Scientist: The target is a zinc finger CHCC-type domain-containing protein, or possibly one domain of it: MADHNVPYFQNDLGYKVIEIGVKEFMCVGATKPFDHPHIFIDMGAAEEKICPYCSTLYRYNHLLPRDQTNPAGCRYYADGLL

The starting minibinder is: GRVVNITAIERNGNFYIIIREEDGSVLRFFARRDEHPRFARRLLRRILREYPDYLSEEVREAFERFIRLL

In silico complex, binder last:
Amino acid sequence: MADHNVPYFQNDLGYKVIEIGVKEFMCVGATKPFDHPHIFIDMGAAEEKICPYCSTLYRYNHLLPRDQTNPAGCRYYADGLL
Amino acid sequence: GRVVNITAIERNGNFYIIIREEDGSVLRFFARRDEHPRFARRLLRRILREYPDYLSEEVREAFERFIRLL
Repeated sequence: MADHNVPYFQNDLGYKVIEIGVKEFMCVGATKPFDHPHIFIDMGAAEEKICPYCSTLYRYNHLLPRDQTNPAGCRYYADGLL
Repeated sequence: GRVVNITAIERNGNFYIIIREEDGSVLRFFARRDEHPRFARRLLRRILREYPDYLSEEVREAFERFIRLL
């Protein structure tokens, strides 16, 4: 699992599409207690992939920094890692 | 993309699952009885329905046992 270098994303607000600046990432669905099992997604050659748990469509946007999303604010930072 | 391979490794009734697709994409996740079992059951049920031939008979039976337990 490539976990220490991939960002984690959440979709608490229920967006249909979240643009992200990486092709390898973790989806958590939502923050606790509404999260799903964490799933690693590698887009490979594709420019978008759908999370099979929450149906969020993640679309790669090479212009976004790895710490940003569009819509903004969909990064997830795990509890207790600070 | 189209699924080309599913690997499912069972340990203590839980699974580590890797799904590989033709476009080079990969999905990797755990299905655990003690963590979000409703999501896990739904996804395992979907795999059994859509991709039964990617799984050994032993794995299919183990998925069914997981799905039936709460």

All structures and binding outcomes here are computed, with no experiment behind them.

In the first trial, what's R46->S likely to do to binding?

Colleague: Likely nothing, so the starting design remains our template, the best so far. Binder R46, in the first helix, only grazes target P52, and serine makes no lasting contact. The arginine seems dispensable.

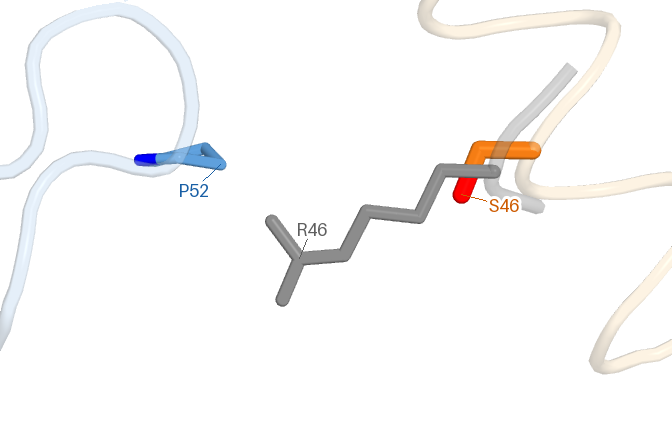
R46->S near target P52, with the old side chain gray, the new one orange and target residues blue. Dashes in these pictures mark polar contacts in a single prediction; the description keeps to bonds found in a majority of the models.

Scientist: How would you characterise the impact of F29->A + E35->K on the bound state?

Colleague: It's predicted to be destabilised. Binder F29, in the third strand, rests against target I39 and Y53, while alanine reaches only I39. The loop swap at 35 removes a faint touch on target P37, and binder H36 loses its hydrogen bond to target D35. Losing the ring may matter, but either swap could be responsible.

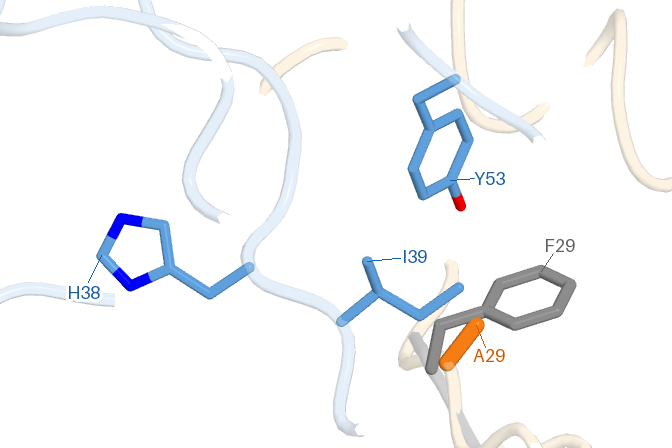
F29->A with target H38, I39 and Y53.

Scientist: Would the S25->Y variant be expected to bind less well than the template?

Colleague: Yes, far less well in the prediction. Binder S25, in the third strand, sits against target M43 and K49 and hydrogen-bonds to the lysine. With tyrosine, no reliable bound arrangement emerges. The ring is probably too bulky for that spot.

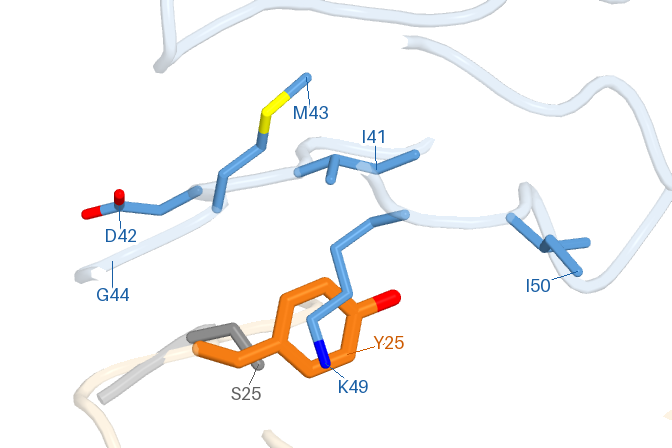
S25->Y among target I41, D42, M43, G44, K49 and I50.

Scientist: Is V26->I + L27->K predicted to bind more weakly than the template, or more strongly?

Colleague: Much more weakly, most likely, and its placement is uncertain. In the template's third strand, V26 pairs backbones with target D42, and L27 nestles against target I39, I41 and P52. Pushing a charge into that hydrophobic patch is the likelier problem, though the swaps aren't separated.

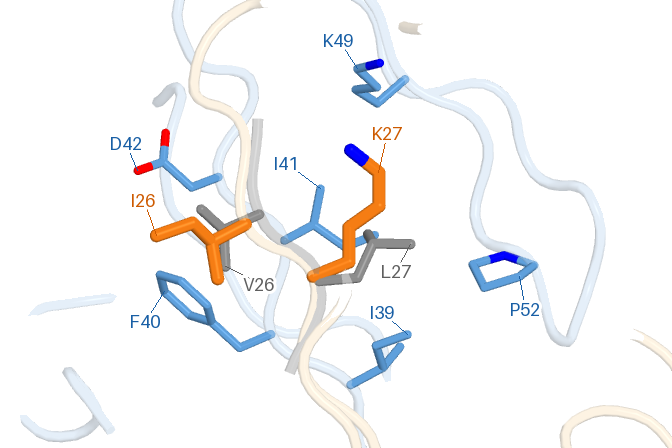
V26->I + L27->K, laid onto the template's pose, with target I39, F40, I41, D42, K49 and P52.

Scientist: Does N5->L + F66->M leave binding intact?

Colleague: No, it's predicted to impair binding. Binder position 5 lies in the first strand and 66 in the second helix. Neither has a steady target contact before or after, so the contacts don't explain the loss.

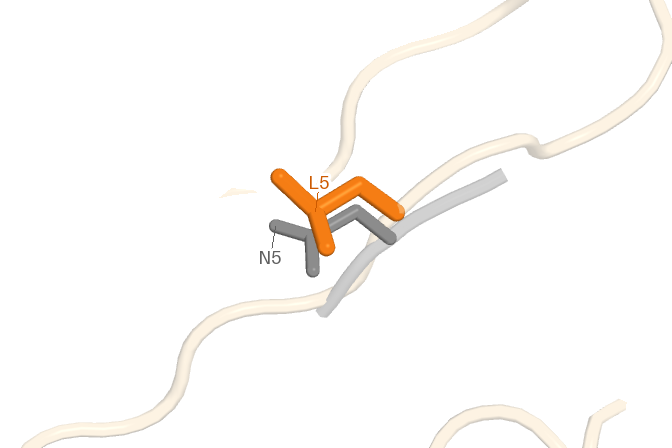
N5->L, with no target residue close enough to draw.

Scientist: What does F29->I + F30->Y do to the binder's predicted affinity?

Colleague: It lowers the predicted affinity. Isoleucine at binder 29 still meets target I39 and Y53, while tyrosine next door gives up F30's contact with target M1. A branched side chain may fit less snugly than a flat ring, but I can't pin the loss on either swap.

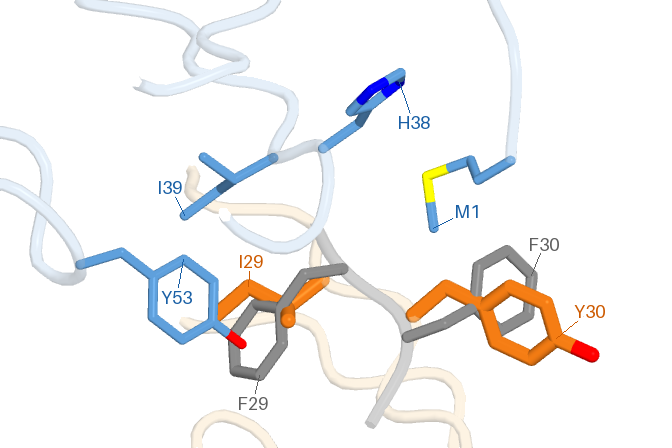
F29->I + F30->Y with target M1, H38, I39 and Y53.

Scientist: What's R28->Y + R42->K likely to do to binding?

Colleague: Likely diminish it. In the binder's third strand, Y28 keeps the arginine's packing and backbone hydrogen bond with target F40, and also reaches target M1. In the first helix, lysine loses R42's hydrogen bond to the target Y53 backbone, perhaps because it's shorter. Binder F30 gains a backbone hydrogen bond to Y53, yet the additions apparently don't compensate.

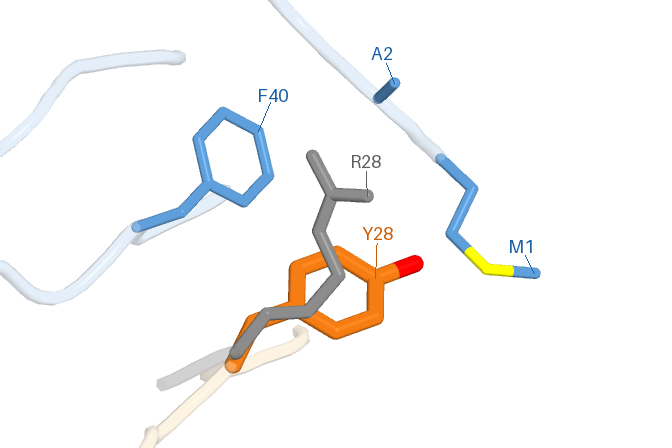
R28->Y with target M1, A2 and F40.

Scientist: How would D23->W + G24->P affect the bound state?

Colleague: It's predicted to be severely destabilised, with no dependable docking. Binder D23, in the loop before the third strand, makes a backbone hydrogen bond with target A45 and a salt bridge with target K49, while G24 brushes target G44. Tryptophan replaces charge with bulk, and proline restricts the backbone. Either might disrupt this turn.

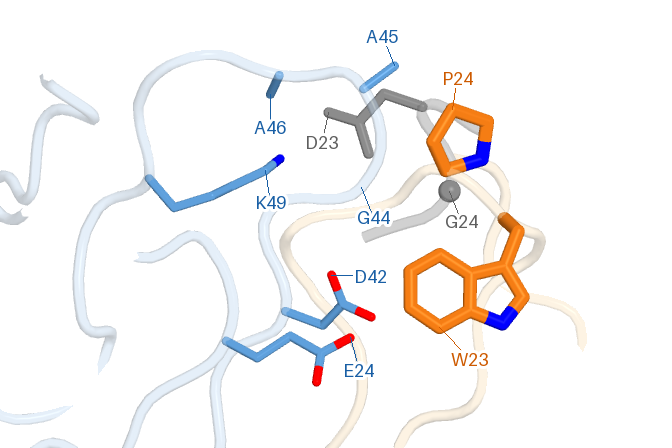
D23->W + G24->P, laid onto the template's pose, with target E24, D42, G44, A45, A46 and K49.

Scientist: Would I18->V + S25->G be expected to bind less well than the template?

Colleague: No, it's predicted to bind better, and it becomes the template. Binder position 18, in the second strand, has no steady target contact either way. G25 only skims target D42, M43 and G44. Target K49 loses the serine's hydrogen bond and its salt bridge with binder D23, but binder V26 now packs against target D42. Glycine may let the strands settle closer, although I18->V could contribute from within the fold.

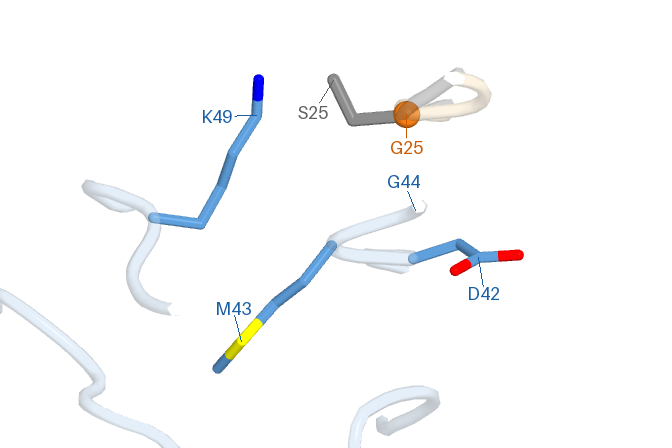
S25->G with target D42, M43, G44 and K49.

Scientist: Would E21->D + G25->M be expected to bind more weakly than this template, or more strongly?

Colleague: Far more weakly, most likely, with no trustworthy complex. Binder E21, in the second strand, forms a salt bridge with target K49, which the shorter aspartate may struggle to reach. Methionine also adds bulk where glycine lies close to target D42, M43 and G44. That fits the tyrosine result, though both swaps could hurt.

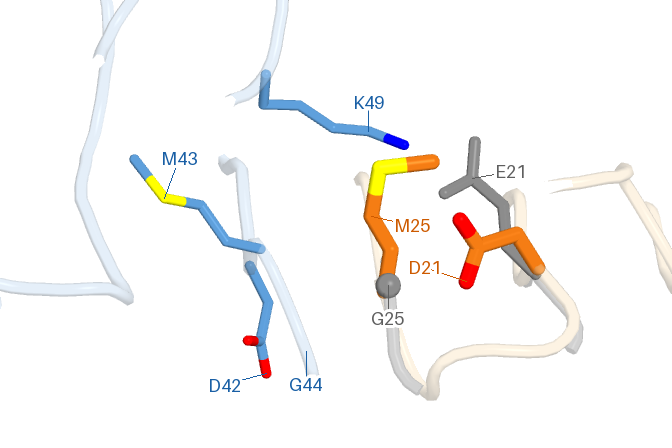
E21->D + G25->M, laid onto the template's pose, with target D42, M43, G44 and K49.

Scientist: Does A40->N leave binding intact?

Colleague: Yes, and it improves predicted binding, so it joins the template. Binder A40, in the first helix, has no lasting target contact, whereas asparagine hydrogen-bonds to target Y53. An amide suits a tyrosine's polar groups, and since this swap comes alone, that bond is a plausible reason for the gain.

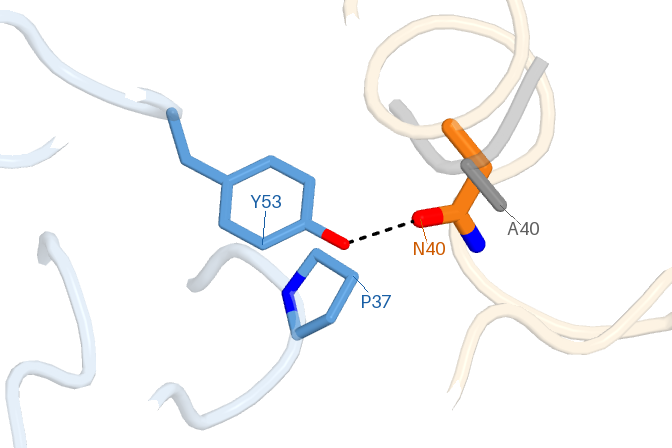
A40->N with target P37 and Y53.

Scientist: What does H36->F + L43->N do to the computed affinity?

Colleague: It lowers the computed affinity sharply and leaves the binding position unresolved. The binder's loop residue H36 lies against target D35, H36 and P37 and hydrogen-bonds to the D35 backbone, which a phenylalanine side chain can't do. Binder L43, in the first helix, covers target P52 and Y53, rings that asparagine probably suits poorly. Either change could be costly.

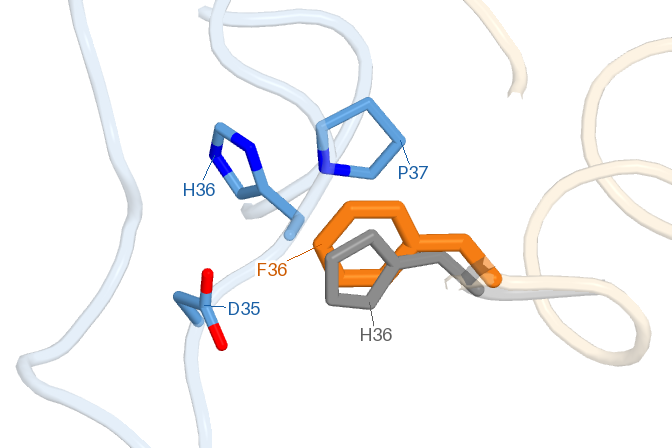
H36->F, laid onto the template's pose, with target D35, H36 and P37.

Scientist: What's H36->W + R46->M likely to do to binding?

Colleague: Likely weaken it. Tryptophan keeps the histidine's packing and its hydrogen bond to the target D35 backbone, while M46 loses only a glancing touch on target P52. Since serine is tolerated at binder 46, I suspect the larger ring, but the contacts give no clear explanation.

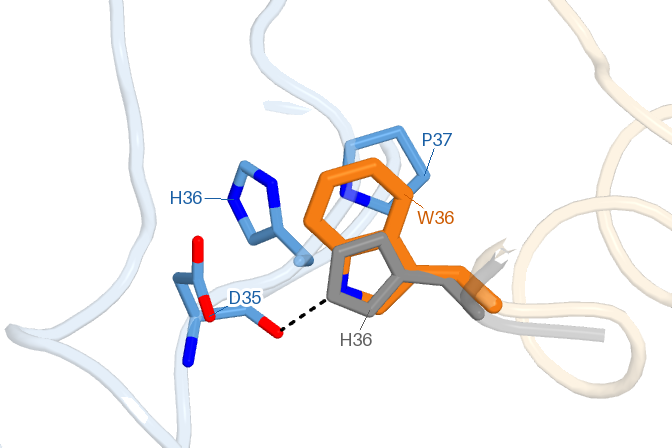
H36->W with target D35, H36 and P37.

Scientist: How would you characterise the impact of I17->V + F39->A on the bound state?

Colleague: It's stabilised in the model, and both swaps enter the template. Binder F39, in the first helix, presses on target H36, P37 and Y53, while alanine keeps only Y53. Position 17, in the binder's second strand, makes no steady target contact with either residue. The contacts alone don't explain the gain. Trimming may relieve crowding, but neither swap can take sole credit.

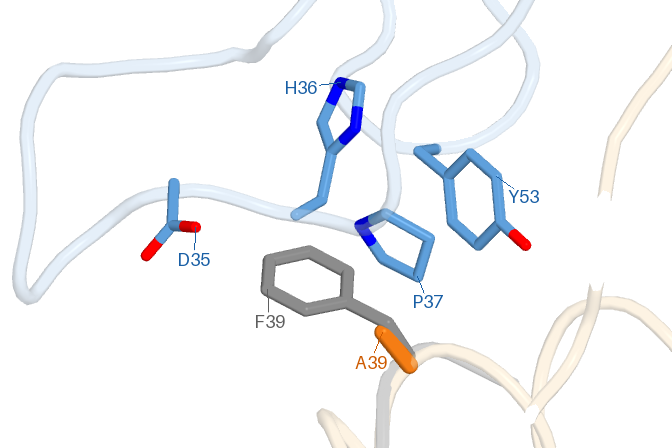
F39->A with target D35, H36, P37 and Y53.

Scientist: Would L27->M + F30->I be expected to bind less well than the template?

Colleague: No, it's predicted to bind about as well, so the template stands. Methionine at binder 27 keeps target I41 and P52 but drops I39. I30 packs against target M1, whereas F30 by now only grazes target P37. Binder V26 also stops packing on target F40 and D42. These gains and losses may roughly cancel.

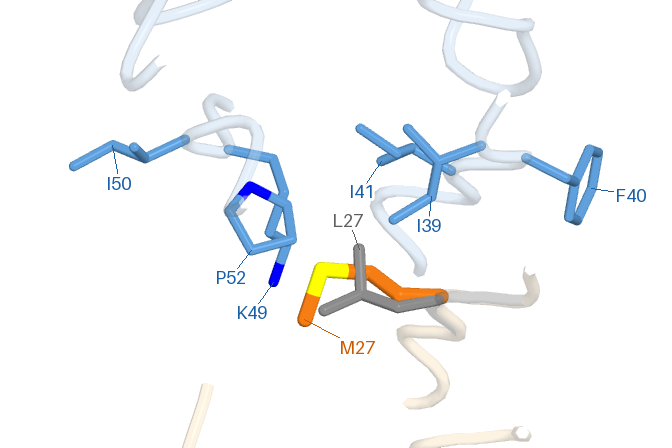
L27->M with target I39, F40, I41, K49, I50 and P52.

Scientist: Is Y16->F + L27->M predicted to bind more weakly than the template, or more strongly?

Colleague: Probably neither. The predictions are roughly equal, and the template is unchanged. Binder position 16, in the second strand, has no steady target contact with either ring. M27 retains only target P52, and binder V26 loses its packing on target D42. Both methionine variants hold up, suggesting that 27 accepts another hydrophobic side chain of similar size.

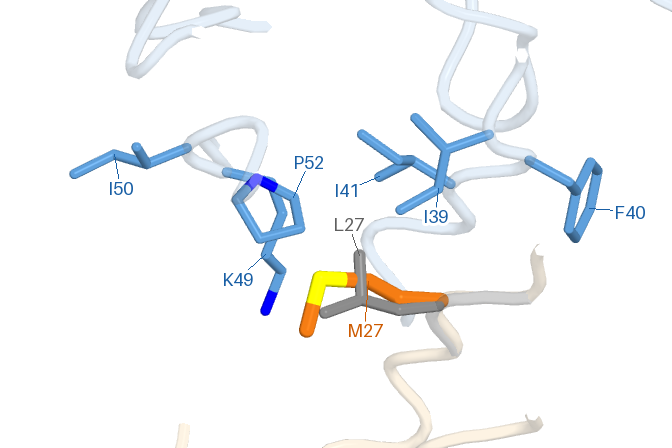
L27->M beside target I39, F40, I41, K49, I50 and P52.

Scientist: Does F29->W + L43->H leave binding intact?

Colleague: No, predicted binding suffers. W29 still meets target I39 and Y53, H43 still meets target P52 and Y53, and each adds a hydrogen bond to Y53. However, binder L27 loses target P52, and binder H36 loses its hydrogen bond to target D35. The new rings may unsettle the surrounding fit.

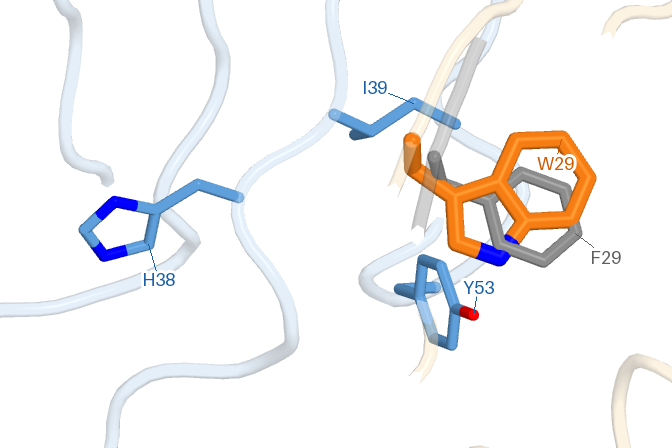
F29->W with target H38, I39 and Y53.

Scientist: What is N40->V + L43->M expected to do to affinity?

Colleague: It lowers the modelled affinity. Valine at binder 40 forfeits the hydrogen bond to target Y53 and scarcely reaches target P37. M43 keeps leucine's contacts with target P52 and Y53, and binder A39 gains packing on P37. Given the A40->N result, the missing hydrogen bond is the likelier cause, though methionine isn't ruled out.

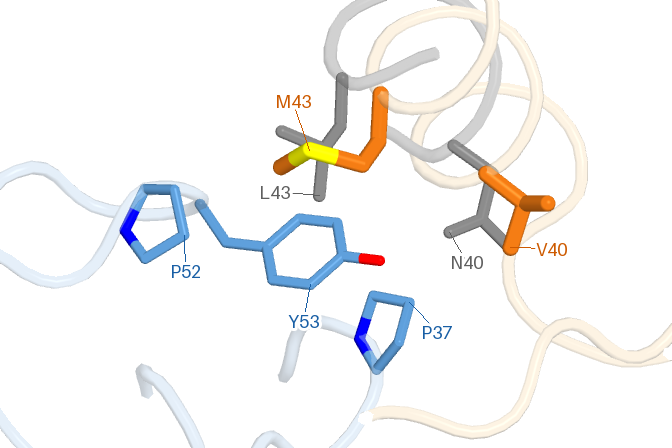
N40->V + L43->M with target P37, P52 and Y53.

Scientist: Which design comes out best overall?

Colleague: The one carrying I17->V + I18->V + S25->G + F39->A + A40->N. It's predicted to bind far better than the start, with a confidently modelled interface. Its sequence is: GRVVNITAIERNGNFYVVIREEDGGVLRFFARRDEHPRANRRLLRRILREYPDYLSEEVREAFERFIRLL

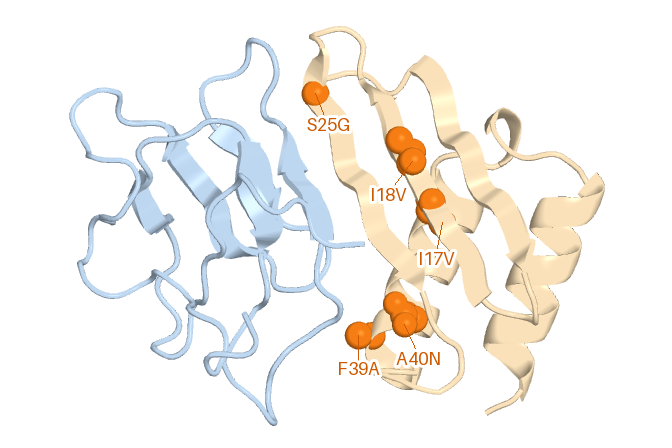
The final complex, with the target pale blue, the binder pale orange and side chains that differ from the start as orange spheres.

Scientist: So what does this target want from a binder?

Colleague: The predictions favor a strand whose backbone pairs with target F40 and D42, here through binder R28 and V26. Before it, binder E21 offers a negative charge to target K49, D23 bonds to the target A45 backbone, and position 25 does best as glycine.

They also favor hydrophobic cover for target I39, I41, P52 and Y53: leucine or methionine at binder 27, phenylalanine at 29 and leucine at 43. Binder H36 holds the target's D35 to P37 loop, while a small residue at 39 and a hydrogen-bonding asparagine at 40 meet target Y53.

The clearest thing to avoid is bulk at binder 25. Paired swaps also argue, less certainly, against charge at 27, polar residues at 43, larger rings at 29 or 36, and bulk or proline at 23 and 24. Throughout, the predictions seem to reward a comfortable fit over simply adding contacts.